The starting design was a 74-residue minibinder set against the strands and adjoining loops of a DUF1425 domain-containing protein from Pasteurellaceae. All structures and outcomes here were computed, and none was confirmed by experiment.

Target sequence: MIMKKFFLFATALLLASCSAQKPNLVSTQKPILNIAANLAQSIEANAGAHSAWVKNKSQQPIAFNYNLYWYDENGITQLFSTQQEKYQGALLLQPQQKAEINLTKPTAESVNYRLYLFSGNN

Starting design: QRRRRTYMDDLMQIAEDEGYQFVFNENYSFKSEEAYRRYMLQLIKEFIEEFPERGASPEALRRLLRLRRRILFA

Predicted structure:
């Protein structure tokens, strides 16, 4: 009965427990696409690594605006030549018309973008 | 006991509750937790600047500010 103090198993559990505290890391290979609620029902959009497009799926002309933000690999927003953290554009699409969005990077450090589509007066 | 909710998961939920389509993928890791926190703070800042123009609910703004505080003081 002498060798009954054997139960060090729990040590491993404690170590696993301590190391289970992972940072809140997020992986992304695709840009971020946001579409405002009042526009989302009328358009279809895609944001890829090198191209983005918007299509009007409705039966009426749609005018909308967009904001383009670029980030470096550390999440720092890149400045456009206007000294702004965003580029703003606008498009008018006829029913079923599809158009590409200009994704010109503001800096060489630009690696990921966010595209926000919204309508001011729809 | 699945995947833990991340700050991005919480931001996506706030945006989706306001009817925004939010597209986000995996396969890109930030170099550090600090880089990820900076990125999240920048996204929240951009959303806060944009939300009034969208007519977002006051609750959405409060949720963004709460998430911001969690990140700042984590």
């Amino acid at each position: 009965m002498i060798m009954k103090k054997f139960f060090l198993f729990a040590t491993a559990l404690l170590l696993a427990s301590c190391s289970a505290q992972k940072p809140n890391l997020v992986s992304t290979q695709k840009p971020i696409l946001n579409i405002a609620a009042n526009l989302a029902q009328s358009i279809e959009a895609n944001a890829g690594a090198h191209s983005a497009w918007v299509k009007n799926k409705s039966q009426q002309p749609i005018a909308f605006n967009y904001n383009l933000y670029w980030y470096d690999e550390n999440g720092i927003t890149q400045l456009f030549s206007t000294q702004q953290e965003k580029y703003q554009g606008a498009l008018l699409l006829q029913p079923q018309q599809k158009a590409e969005i200009n994704l010109t990077k503001p800096t060489a450090e630009s690696v990921n973008y966010r595209l926000y589509l919204f309508s001011g007066n729809n | 006991q699945r995947r833990r909710r991340t700050y991005m998961d919480d931001l996506m939920q706030i945006a989706e509750d306001e009817g925004y389509q939010f597209v986000f993928n995996e396969n890109y890791s930030f170099k550090s937790e600090e880089a990820y926190r900076r990125y999240m703070l920048q996204l929240i800042k951009e959303f806060i600047e944009e939300f009034p123009e969208r007519g977002a609910s006051p609750e959405a703004l409060r949720r963004l500010l709460r998430l911001r505080r969690r990140i700042l003081f984590a």

The binder's first strand paired with a target strand, Gln21 and Val23 forming backbone hydrogen bonds to target Ile35 and Leu33. The loop after it ran along target Val26 to Lys30. The binder's second helix lay across the target's strands, with Tyr39 and Leu43 against target Ile32, and Glu46 and Glu50 both salt-bridged to target Arg114. Each mutant was made from the best design at that point, called the parent.

Tyr39Phe, in the second helix, ranked far better than the starting design. The tyrosine had rested against target Ile32, Tyr71 and Gly75 and hydrogen-bonded to target Asn112. Phenylalanine kept that packing and gave up the bond, while binder Phe22 and Val23 lost some packing along the paired strand. The site probably valued the ring, and one hydrogen bond may not have repaid the cost of taking a hydroxyl out of water. This mutant became the parent.

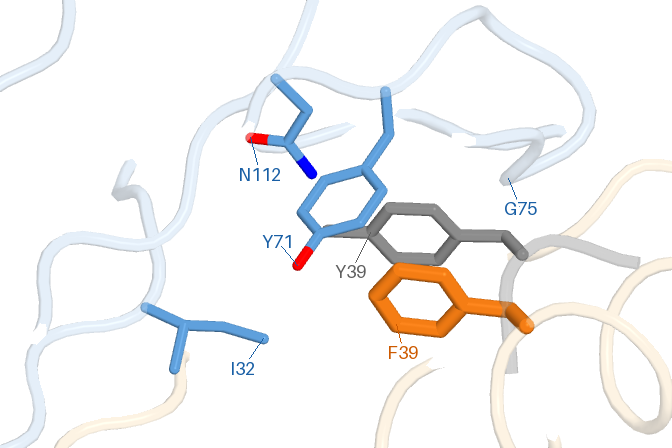
Tyr39Phe beside target Ile32, Tyr71, Gly75 and Asn112, with the old side chain in gray, the new one in orange and target residues in blue. Here and below, any dashes link polar atoms that lie close in one sampled model; some don't hold up in repeat predictions, and the text doesn't count them.

Phe30Ile with Arg54Pro ranked about level with the parent and was not kept. In the binder's loop, Phe30 had only grazed target Pro23 and Leu25, while Arg54, at the end of the second helix, had leaned on target Phe118. Neither replacement held a consistent contact, which suggested that both original contacts were dispensable.

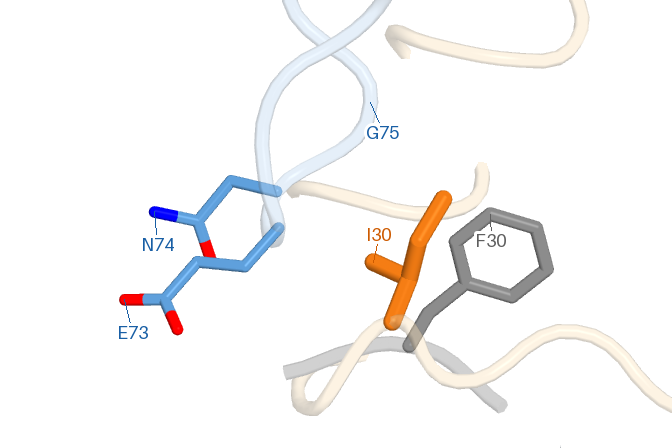
Phe30Ile near target Glu73, Asn74 and Gly75, with the parent laid onto the mutant's pose.

Tyr28Ser with Glu50Ile was predicted to weaken binding greatly. The loop residue Tyr28 had touched target Thr28 and Asn112. Glu50, besides its salt bridge, had hydrogen-bonded to target Tyr69 and lain against target Tyr116. The mutant could not be placed reliably on the target. Losing either the ring or the charge could have mattered, and the double swap did not separate them.

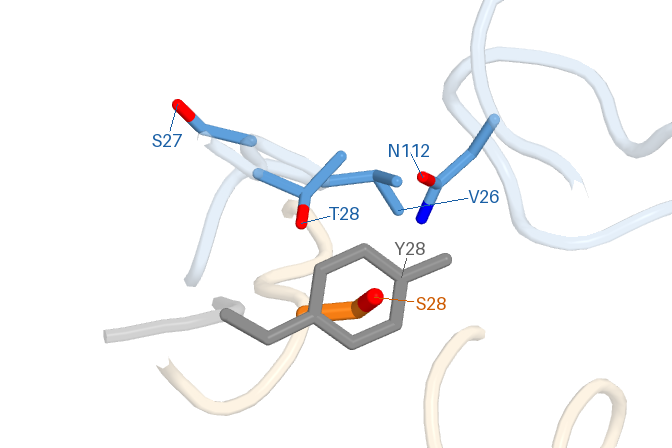
Tyr28Ser laid onto the parent's pose, near target Val26, Ser27, Thr28 and Asn112.

Gln42Asn, in the second helix, underperformed the parent in silico. Glutamine had reached target Thr77 and Glu85 with hydrogen bonds. Asparagine, one methylene shorter, bonded instead to the backbone of target Gly75. The new bond apparently did not make up for those lost, and the parent stood.

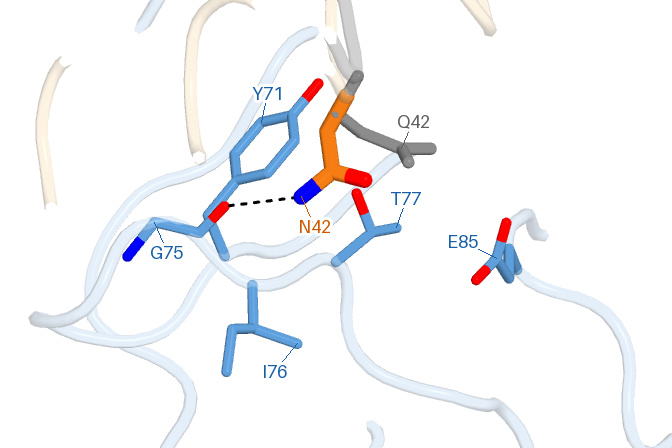
Gln42Asn among target Tyr71, Gly75, Ile76, Thr77 and Glu85.

Glu50Asp with Arg54Ala left predicted binding about unchanged and was not carried forward. Aspartate preserved the salt bridge to target Arg114 and the hydrogen bond to Tyr69, and added a bond to target Asn67. Ala54 only brushed the surface around target Phe118, but binder Glu53 picked up that ring, and binder Phe47 met target Asn34. In this pairing, a shorter acid seemed able to do the work of Glu50.

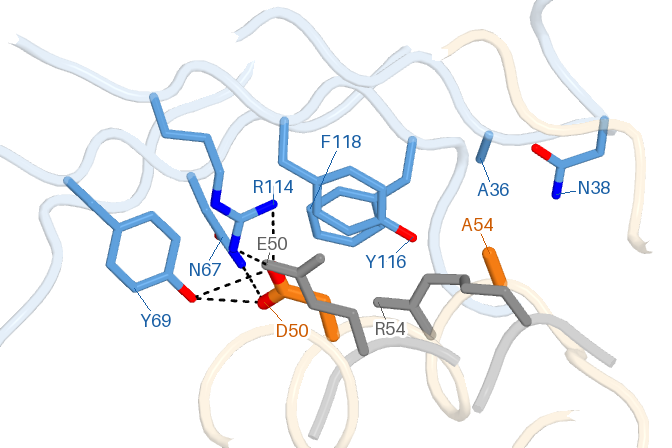
Glu50Asp and Arg54Ala with target Asn67, Tyr69, Arg114, Tyr116 and Phe118.

Glu46Arg ranked far worse than the parent. From the middle of the second helix, the glutamate had lain against target Tyr69 and Tyr71, hydrogen-bonded to the latter and paired with target Arg114. With arginine, no dependable pose emerged. The likely cause was that a long, positive side chain now faced the target's own arginine, turning attraction into repulsion.

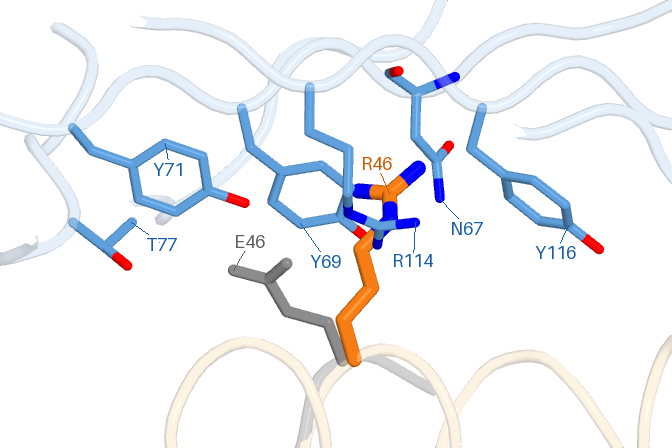
Glu46Arg laid onto the parent's pose, near target Tyr69, Tyr71, Thr77 and Arg114.

Ala35Leu, early in the second helix, performed much like the parent in silico and was set aside. Alanine and leucine both touched only target Asn74. The extra hydrophobic bulk seemed to find nothing more to cover beside this polar loop.

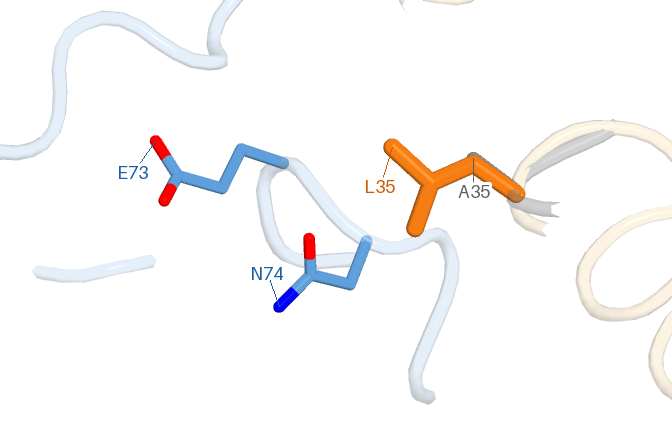
Ala35Leu beside target Glu73 and Asn74, with the parent laid onto the mutant's pose.

Gln42Asn with Phe47Gln was predicted to strengthen binding. Asn42 again traded target Thr77 and Glu85 for the backbone of Gly75. Further along the helix, Phe47 had rested on target Arg114, whereas Gln47 hydrogen-bonded to target Asn34. Binder Tyr20 also gained a bond to that asparagine and settled against it and target Ile35, while binder Leu43 and Arg54 lost touch with target Ile32 and Phe118, respectively. Since Gln42Asn alone had ranked worse on the same parent, the gain pointed to Phe47Gln, whose amide probably suited target Asn34 better than a ring did. Both swaps passed into the new parent.

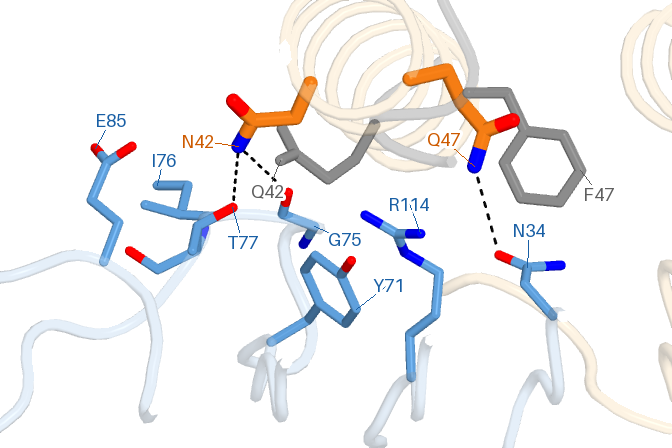
Gln42Asn and Phe47Gln with target Asn34, Gly75, Thr77, Glu85 and Arg114.

Phe30Pro ranked about the same as this new parent and was not adopted. The ring had made only glancing contact with target Leu25, and proline had no regular partner. As with the earlier isoleucine, this loop position appeared to contribute little.

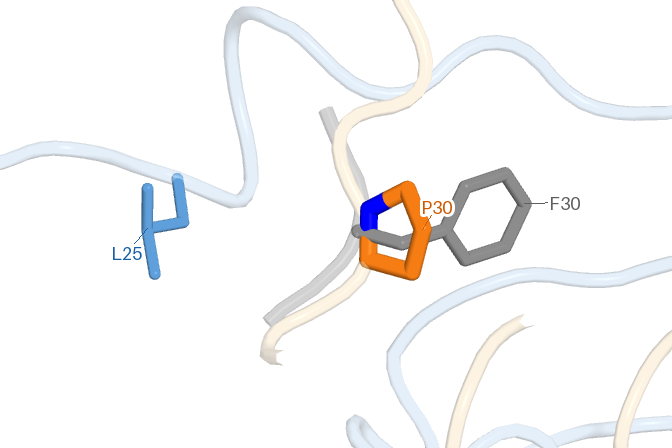
Phe30Pro near target Leu25.

Tyr28Gln with Glu50Asn underperformed by a wide margin in silico. In this parent, Tyr28 lay against target Lys30, and Glu50 still engaged target Tyr69, Arg114 and Tyr116. The mutant had no trustworthy placement. It again removed both a ring and a charge, so this result alone could not assign the loss.

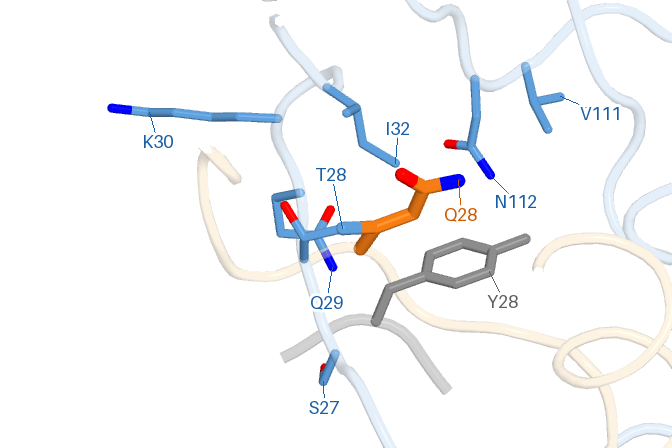
Tyr28Gln near target Thr28, Gln29, Lys30 and Asn112.

Glu50Tyr with Arg68Met ranked far worse than the parent. Arg68, in the third helix, had made no lasting contact with the target, whereas tyrosine at position 50 could not supply the salt bridge to target Arg114. That made Glu50Tyr the likelier cause, although the mutant's pose was uncertain and an effect of Arg68Met on the binder's fold could not be excluded.

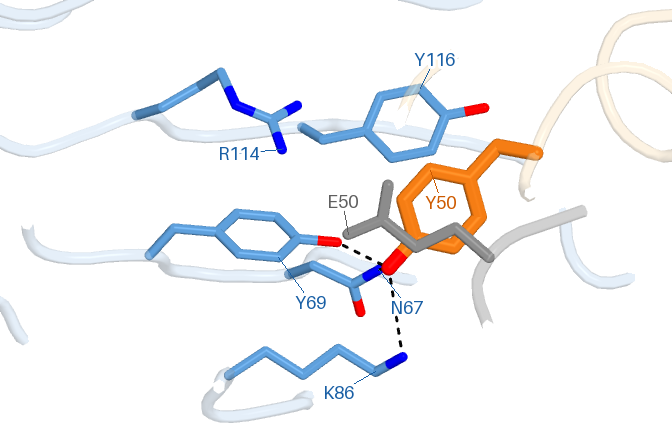
Glu50Tyr among target Asn67, Tyr69, Lys86, Arg114 and Tyr116.

Ala56Val was predicted to weaken binding sharply. The position lay in the loop after the second helix, and neither side chain steadily touched the target, so the contacts did not explain the result. A branched side chain may have disturbed the binder's own packing.

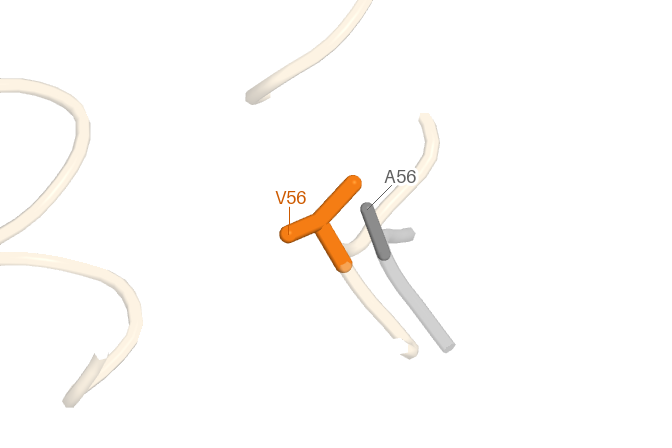
Ala56Val in the binder, with no target residue close enough to be drawn.

Glu50Asn on its own ranked far worse than the parent. Where glutamate had held target Tyr69, Arg114 and Tyr116, asparagine left the binder without a convincing pose. Asparagine is about the size of the aspartate tolerated earlier and can still form hydrogen bonds, so the missing negative charge was the probable cause. That reading also fitted the mutants carrying isoleucine or tyrosine here.

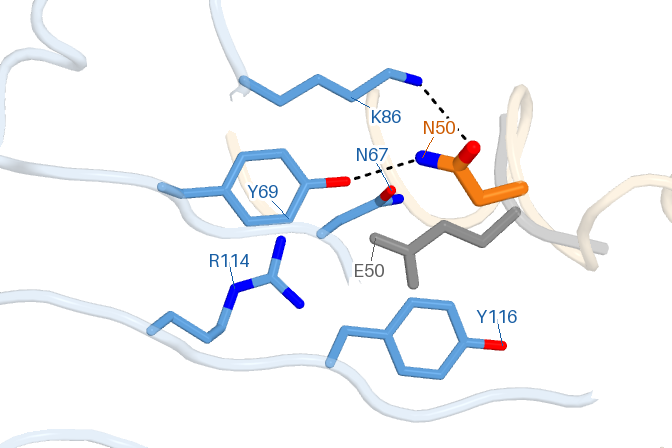
Glu50Asn among target Asn67, Tyr69, Lys86, Arg114 and Tyr116.

Lys31Phe with Ala35His heavily underperformed the parent in silico. From the binder's loop, Lys31 had touched target Leu25 and formed a salt bridge with target Glu73, while Ala35 had sat against target Asn74. The mutant could not be positioned with confidence. Since leucine had been tolerated at position 35, the lost salt bridge was a plausible cause, but neither swap was tested alone.

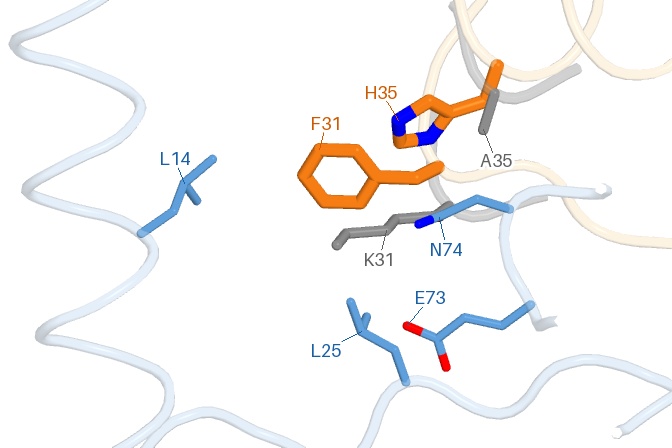
Lys31Phe and Ala35His with target Leu14, Leu25, Glu73 and Asn74.

Tyr28Gln on its own ranked about even with the parent, which stayed in place. Tyrosine had lain against target Lys30; glutamine hydrogen-bonded to that residue's backbone and touched target Gln29. The ring therefore seemed replaceable, and Glu50Asn was enough to account for the drop when these two swaps were combined.

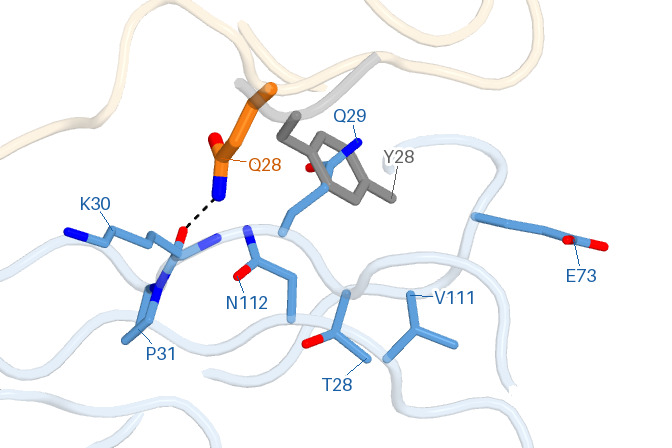
Tyr28Gln beside target Thr28, Gln29, Lys30 and Pro31.

Leu43Phe, in the second helix, was predicted to weaken binding by a large margin. Both side chains rested on target Arg114, but with phenylalanine the binder shifted. Binder Tyr20 lost its hydrogen bond to target Asn34, and binder Phe22 and Asn25 came away from target Ile32 and Lys30. New contacts from binder Glu26 to target Lys30 and from binder Arg54 to target Tyr116 did not compensate. The ring was probably too bulky for the space that leucine had filled.

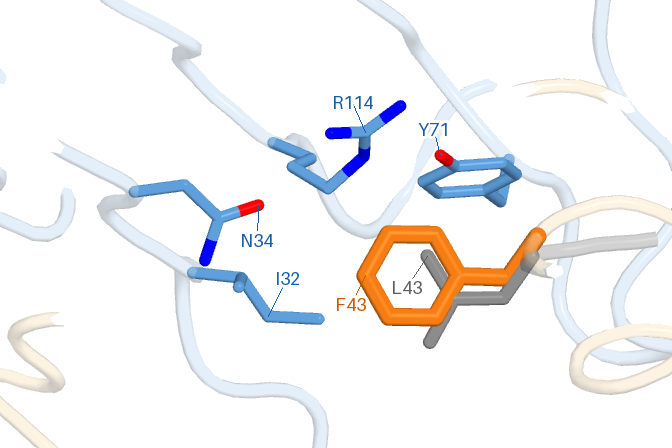
Leu43Phe among target Ile32, Asn34, Tyr71 and Arg114.

The best design overall carried Tyr39Phe, Gln42Asn and Phe47Gln. It ranked far better than the starting design, and its interface was predicted with confidence.

Final design: QRRRRTYMDDLMQIAEDEGYQFVFNENYSFKSEEAYRRFMLNLIKEQIEEFPERGASPEALRRLLRLRRRILFA

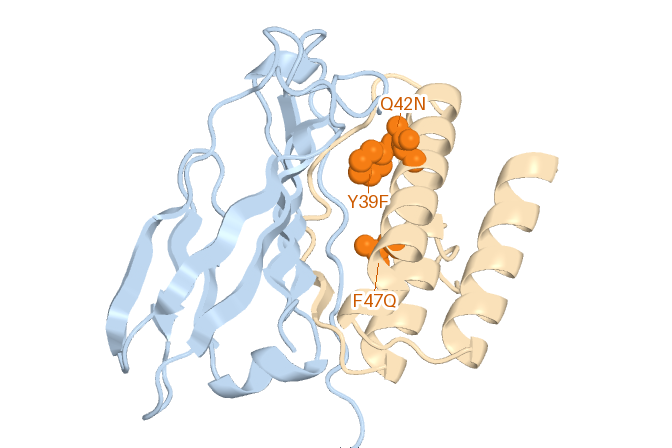
The whole final complex, with the target in pale blue, the binder in pale orange and the side chains changed by Tyr39Phe, Gln42Asn and Phe47Gln as orange spheres.

The predictions favored a binder that paired its residues 21 to 23 with target Leu33 to Ile35 and laid a helix across the neighboring strands. On that helix they favored acids at positions 46 and 50, facing target Arg114 and the nearby tyrosines, with either glutamate or aspartate serving at 50. They preferred phenylalanine to tyrosine at 39, against target Ile32, Tyr71 and Gly75, leucine to phenylalanine at 43, and glutamine at 47, within reach of target Asn34. Binder Asn42 was carried along with no demonstrated benefit of its own, and binder Lys31, opposite target Glu73, looked worth keeping on less direct evidence. Binder positions 28, 30, 35 and 54 each accepted at least one swap without gain. The predictions argued against a positive charge at 46, an uncharged residue at 50, an aromatic ring at 43 and valine in place of Ala56, even though that residue lay away from the target.